Engineer: The target is a MerR family transcriptional regulator from Bacteroidota: MNTQDLISIKQLCNYYKVPQSFLDTLYEYELIEIQTFDNDVFIKKTQIRDIEKIIRLHYDLEINIEGVDVIFNLLNQIETLKLENIQLKNQLKLHNDLVKK

The starting design is a 68-residue minibinder: SELERLMDEAADAGDPVALVTYWILALAADVDDDPEYDERIDREFDRLIDRAKRARERQRAEAARGNQ

Backbone model:
Amino acid sequence: MNTQDLISIKQLCNYYKVPQSFLDTLYEYELIEIQTFDNDVFIKKTQIRDIEKIIRLHYDLEINIEGVDVIFNLLNQIETLKLENIQLKNQLKLHNDLVKK
Amino acid sequence: SELERLMDEAADAGDPVALVTYWILALAADVDDDPEYDERIDREFDRLIDRAKRARERQRAEAARGNQ
Repeated sequence: MNTQDLISIKQLCNYYKVPQSFLDTLYEYELIEIQTFDNDVFIKKTQIRDIEKIIRLHYDLEINIEGVDVIFNLLNQIETLKLENIQLKNQLKLHNDLVKK
Repeated sequence: SELERLMDEAADAGDPVALVTYWILALAADVDDDPEYDERIDREFDRLIDRAKRARERQRAEAARGNQ
């Protein structure tokens, strides 16, 4: 329950000049996670980087939310594969170091 | 590279979906072990957006002169 890690949906809409219906749509696509406290809705501050990219894709480049959803799913898959590749390379380096003298 | 050429063509054509798609493919093709990966993504994304916006602005300016 660390409220310093959260920002309200109202604050986000005011700061970025986007309607709340836009954030509701992102939630329906599971592009953001929402936290609810005392009838107010919040977002973890760690999500702000992704939200800013989503806003720029949709409003600056006029990509519809369906296209944004595909883009972010692909970016997430790339990040997952990169992390797995790093883990596998580290395991191979340890194995090779143990075998070599 | 072929992907960089395709990105240039997409930017010149004012096709932001194609531009972003080719950028994603370039990221997938380059899975280097980069400790600054998140910062690299943020920089490349910002450059991509600015590039697409400038291409759109140039197209609008040329259309305005052509419509005179």

Where do they meet?

Analyst: Along a mostly helical site. Binder helix 2 lies against target Ile71, Leu75 and Ile78, while helix 3 covers target Leu57 and Leu61 and offers acidic side chains to target Lys53 and Arg56. All structures and binding outcomes here are computed predictions, not measurements. Each candidate is compared with the parent sequence, the best design so far.

Engineer: Binder Ile41, in helix 3, only grazes target Lys53. Is I41L an upgrade?

Analyst: No, more of a predicted sidegrade, so it is not kept. Leucine makes no lasting target contact, which suggests a peripheral position.

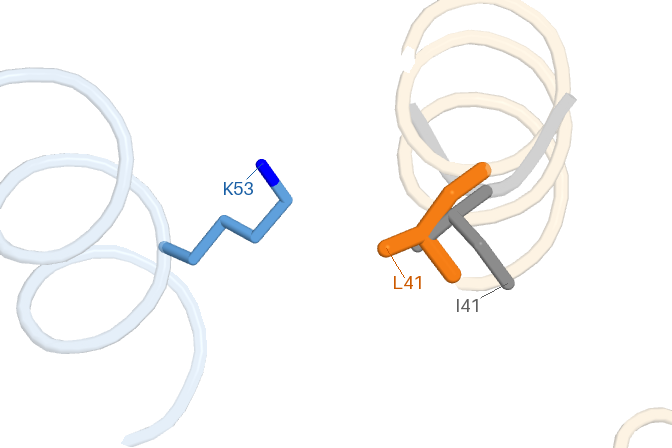
I41L beside target Lys53, with the old side chain gray, the new one orange and target residues blue. Dashes in these pictures mark polar contacts in a single prediction; the text follows the consensus of the predictions, so the two can differ.

Engineer: Binder Ala52, in helix 3, rests against target Leu61. Verdict on A52L?

Analyst: Detrimental, by prediction. No reliable bound arrangement emerges, possibly because leucine needs more room than this spot offers.

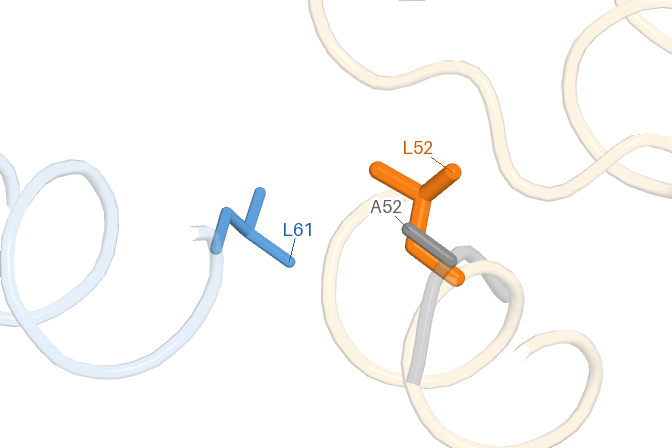
A52L beside target Leu61.

Engineer: Binder Leu27, in helix 2, lightly brushes target Leu75 and Ile78. Could you help me understand how L27F affects recognition?

Analyst: Predicted recognition suffers. The binder cannot be placed with confidence, so crowding by the rigid ring is only a guess.

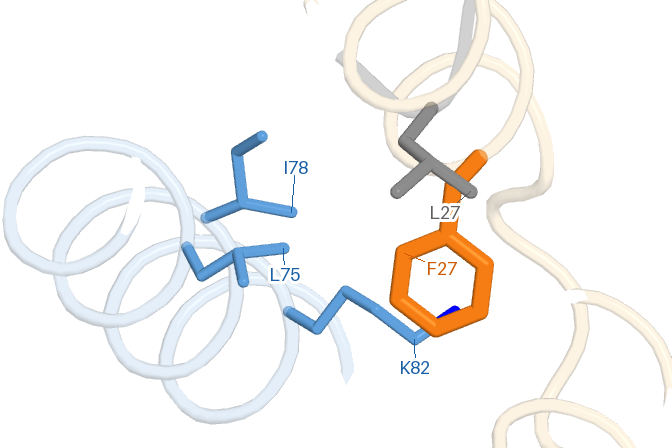
L27F with target Leu75, Ile78 and Lys82.

Engineer: Neighbouring binder Ala28 touches target Ile78. Is A28Y an upgrade?

Analyst: No, a predicted downgrade. Tyrosine reaches target Leu81 as well as Ile78, but binder Val17 loses target Ile63, and binder Arg56 no longer lies against target Leu61. Extra bulk may tilt the binder.

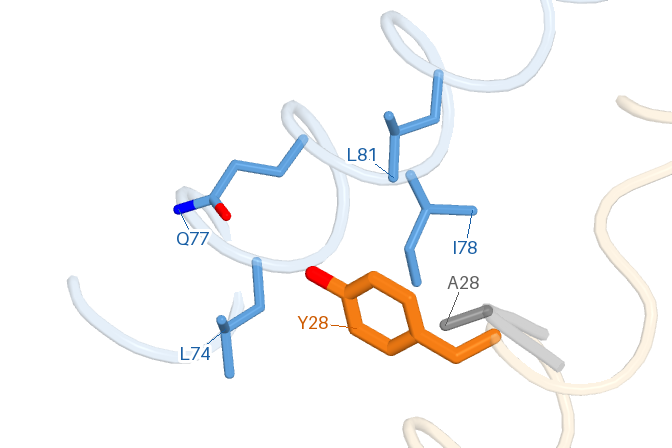
A28Y with target Leu74, Gln77, Ile78 and Leu81.

Engineer: Binder Asp46, in helix 3, forms a salt bridge with target Arg56. Verdict on D46E?

Analyst: Neutral in the predictions, so aspartate stays. The longer glutamate keeps that bridge, although binder Asp50 loses its own to the same arginine. Side-chain length seems to matter little here.

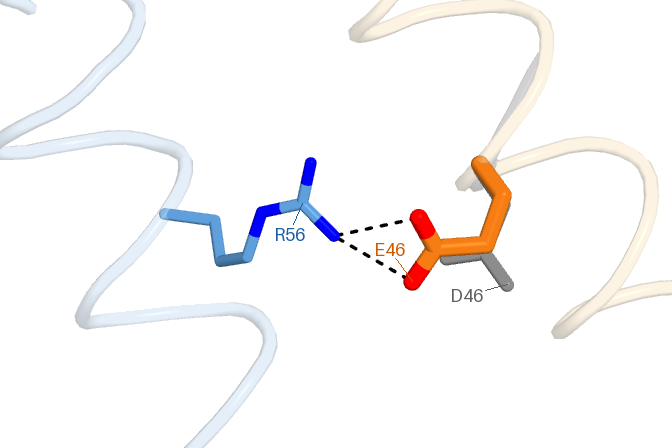
D46E beside target Arg56.

Engineer: Binder Phe45, in helix 3, nestles against target Lys53, Arg56 and Leu57. What does F45Y do to recognition?

Analyst: Modelled recognition looks essentially the same, and phenylalanine stays. Tyrosine still meets target Lys53 and Leu57 and adds a hydrogen bond to that lysine's backbone, which may merely repay the cost of taking its hydroxyl out of water.

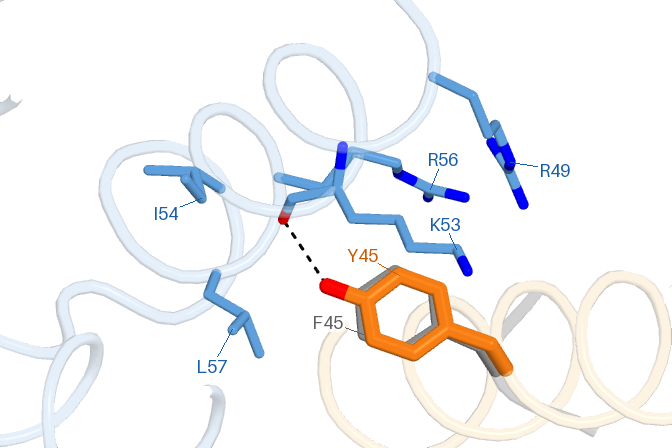
F45Y with target Lys53, Arg56 and Leu57.

Engineer: Back to binder Ala28, against target Ile78. Is A28W an upgrade?

Analyst: No, a computed downgrade. Like tyrosine, tryptophan touches target Ile78 and Leu81. The contacts don't explain the drop, but both results suggest large rings fit poorly here.

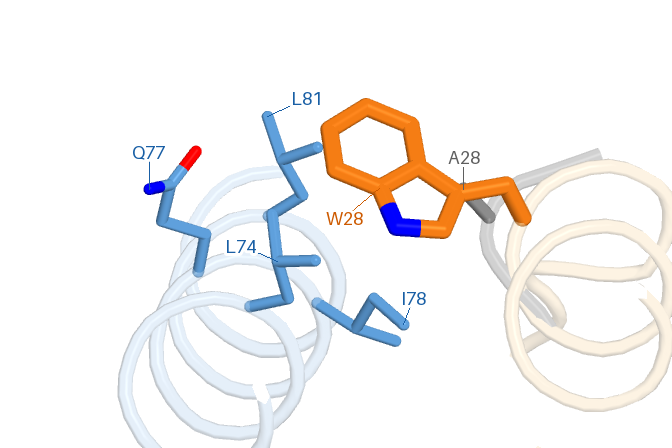
A28W with target Leu74, Gln77, Ile78 and Leu81.

Engineer: And binder Ala52, which touches target Leu61: verdict on A52N?

Analyst: Predicted to be detrimental. Asparagine still meets Leu61, but binder Val17, Asp50 and Arg56 lose contacts. Since greasy leucine and polar asparagine both fare worse, size is the likely problem.

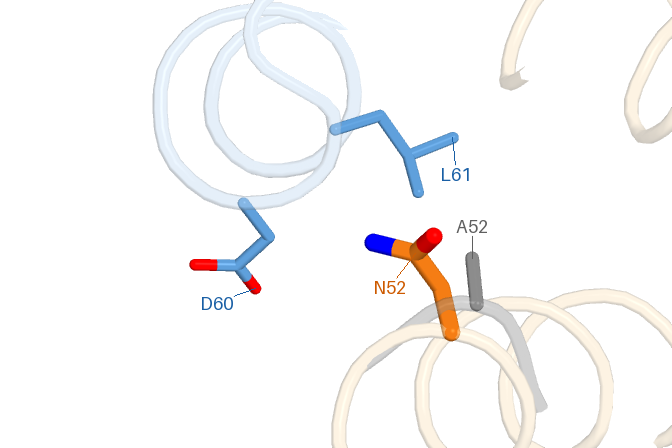
A52N with target Asp60 and Leu61.

Engineer: Binder Ile24, in helix 2, sits among target Ile71, Leu74, Leu75 and Ile78. I wonder how I24L affects recognition.

Analyst: Predicted recognition improves, and this candidate becomes the parent sequence. Leucine keeps the same neighbours, while binder Arg56 gains contact with target Glu62. Leucine favors helices more than isoleucine does, and its shape may suit this hydrophobic patch better.

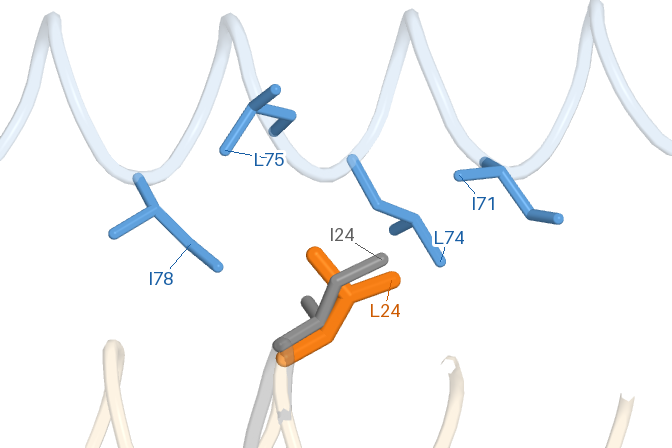
I24L with target Ile71, Leu74, Leu75 and Ile78.

Engineer: Binder Leu27 now leans on target Ile78 and has a backbone hydrogen bond with target Lys82. Is L27F an upgrade in this setting?

Analyst: No, a large predicted downgrade. The ring keeps that bond and touches target Leu75, Ile78, Glu79 and Lys82, but binder Phe45 loses target Arg56. Accommodating it may displace helix 3.

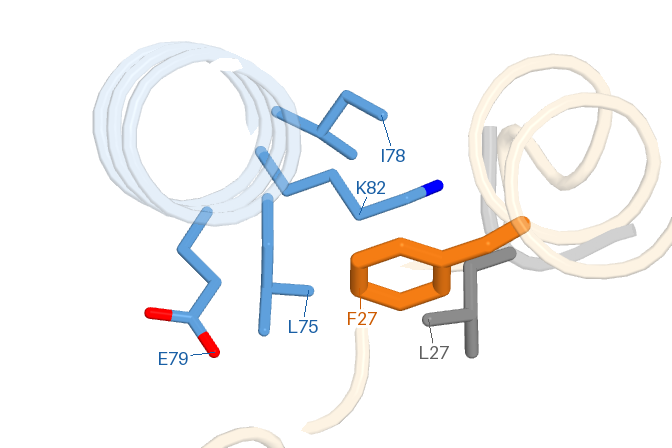
L27F with target Leu75, Ile78, Glu79 and Lys82.

Engineer: Binder Asp30, in the loop after helix 2, also has a backbone hydrogen bond with target Lys82. Verdict on D30N?

Analyst: Strongly beneficial, as modelled, and it joins I24L in the parent sequence. Asparagine hardly reaches Lys82, but salt bridges appear from binder Asp38 to that lysine and from binder Asp46 to target Lys53, which binder Trp23 now touches too. Removing a charge from an acidic loop may let the binder settle differently, even though its Leu24 loses target Ile71.

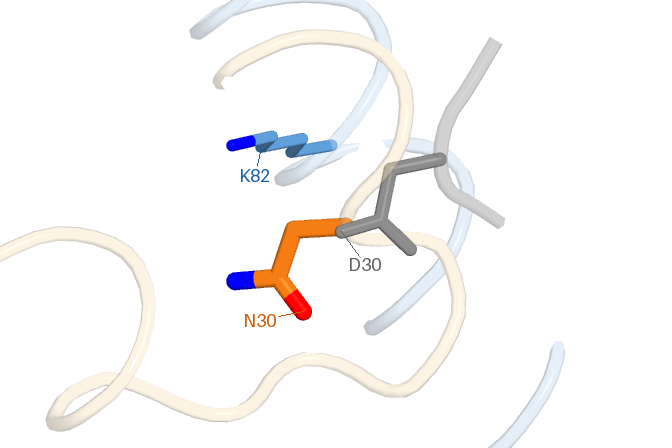
D30N beside target Lys82.

Engineer: Binder Asp42, in helix 3, now just skims target Lys53. How does D42P affect recognition?

Analyst: Predicted recognition suffers badly. Proline holds no stable target contact. It lacks the backbone amide hydrogen that a helix relies on, so it probably distorts helix 3.

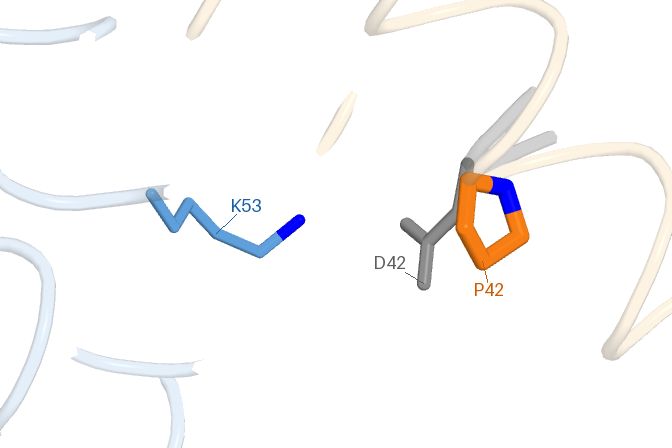
D42P beside target Lys53.

Engineer: The binder's own Arg56, in helix 3, forms a salt bridge with target Glu62. Is R56K an upgrade?

Analyst: No, a steep computed downgrade. Lysine keeps the bridge and touches target Leu61, yet distant backbone hydrogen bonds with target Lys82 and Lys89 disappear. Charge alone seems insufficient; arginine's reach and broad tip may help position the binder.

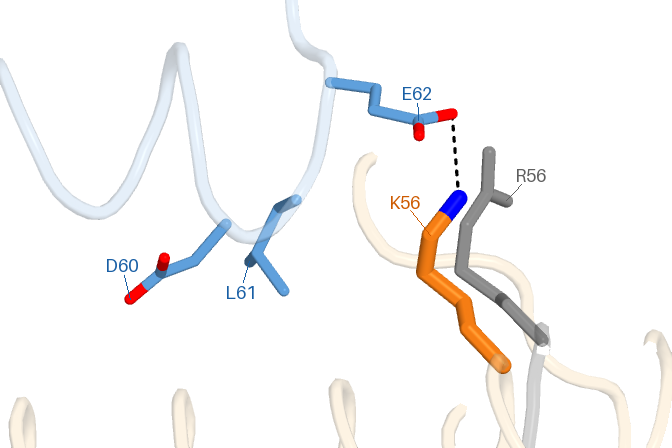
R56K with target Asp60, Leu61 and Glu62.

Engineer: Binder Ile49, in helix 3, lies across target Arg56, Asp60 and Leu61. Verdict on I49N?

Analyst: Detrimental in the predictions. Only the Leu61 contact survives, probably because a small polar amide covers this surface less well than isoleucine.

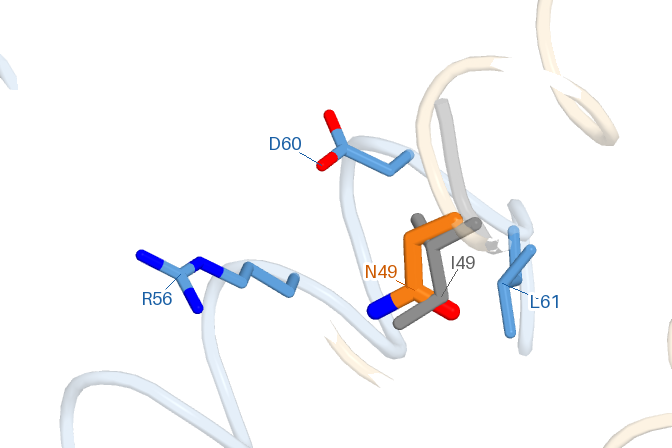
I49N with target Arg56, Asp60 and Leu61.

Engineer: Returning to binder Arg56 and its bridge to target Glu62, could you explain the effect of R56H on recognition?

Analyst: Modelled recognition suffers greatly. Histidine has no persistent target contact, and binder Asp38 loses its bridge to target Lys82. Shorter and mostly uncharged, histidine apparently cannot stand in for arginine either.

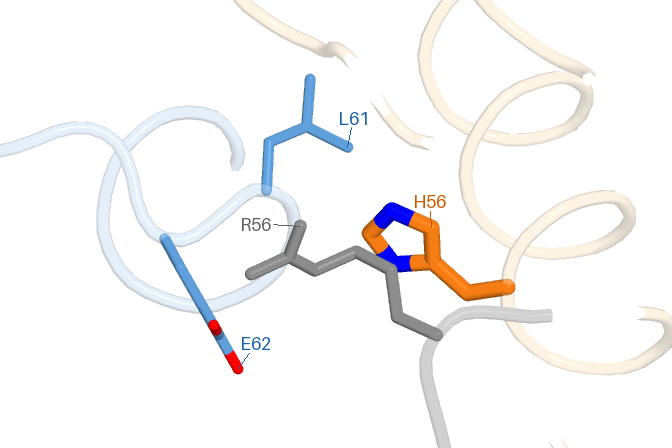
R56H with target Leu61 and Glu62.

Engineer: Binder Asp46 now bridges to target Lys53 and has a backbone hydrogen bond with target Arg56. Is D46L an upgrade?

Analyst: No, a predicted sidegrade, and it is not kept. Leucine retains the backbone bond and rests against that arginine, while binder Asp42 takes over the bridge to target Lys53, which may compensate.

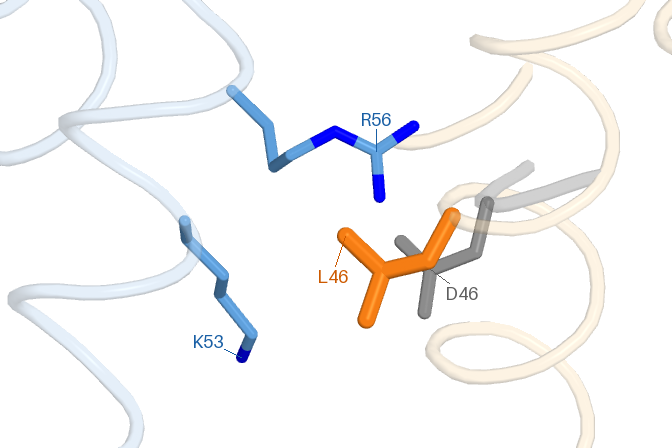
D46L with target Lys53 and Arg56.

Engineer: Binder Asp33, in the loop, sits against target Ile86. Verdict on D33G?

Analyst: Beneficial, by prediction, so the mutation is kept. Glycine only brushes target Lys82 and Ile86, and the backbone hydrogen bond of binder Val31 moves from target Lys89 to Asn85. The loop may profit from greater flexibility, or from shedding a charge beside a hydrophobic residue.

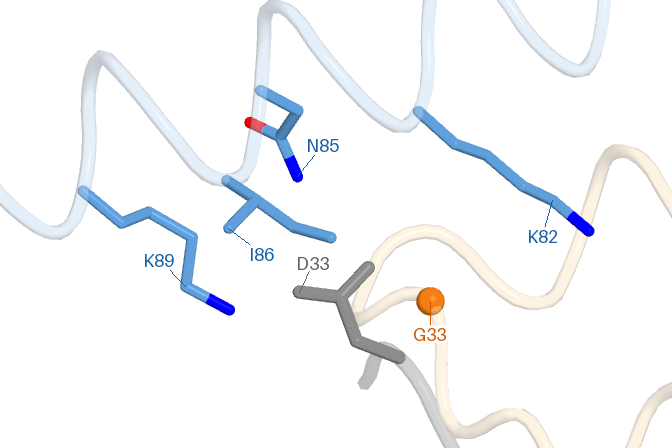
D33G with target Lys82, Asn85, Ile86 and Lys89.

Engineer: Which design is best overall?

Analyst: I24L+D30N+D33G, which is predicted to be far better than the start and has a confidently modelled interface: SELERLMDEAADAGDPVALVTYWLLALAANVDGDPEYDERIDREFDRLIDRAKRARERQRAEAARGNQ

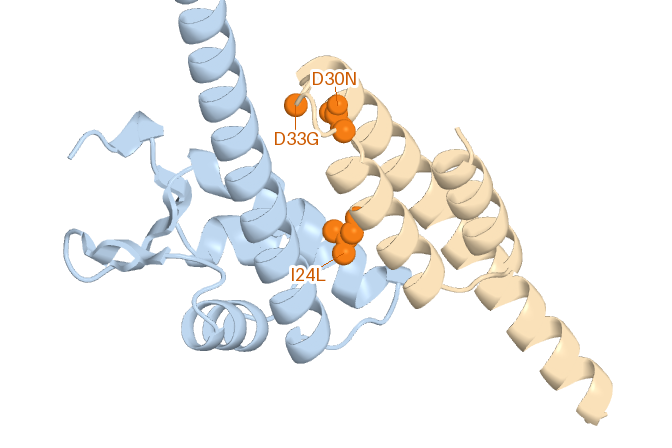
The final complex, with the target pale blue, the binder pale orange and the mutated side chains as orange spheres.

Engineer: So what does this target want from a binder?

Analyst: The predictions favor a hydrophobic face bordered by complementary charges. On binder helix 2, Pro16 and Leu19 meet target Leu61, while Val20, Trp23, Leu24 and Ala28 cover the target patch from Ile71 to Ile78, with leucine preferred over isoleucine at 24. Helix 3 does well with an aromatic ring at 45, against target Lys53 and Leu57, and hydrophobic isoleucine at 49.

Around that face, binder Asp32, Asp38, Asp46 and Asp50 pair with target Lys89, Lys82, Lys53 and Arg56 respectively, though position 46 also accepts glutamate or leucine. Binder Lys53 pairs with target Asp60, and binder Arg56 and Arg60 with target Glu62. The binder loop fares better with asparagine at 30 and glycine at 33 than with aspartates.

In the binder, the predictions argue against lysine or histidine at 56, proline at 42, the aromatic rings tried at 27 and 28, and enlarging Ala52. A bigger side chain can touch more of this target and still weaken predicted binding.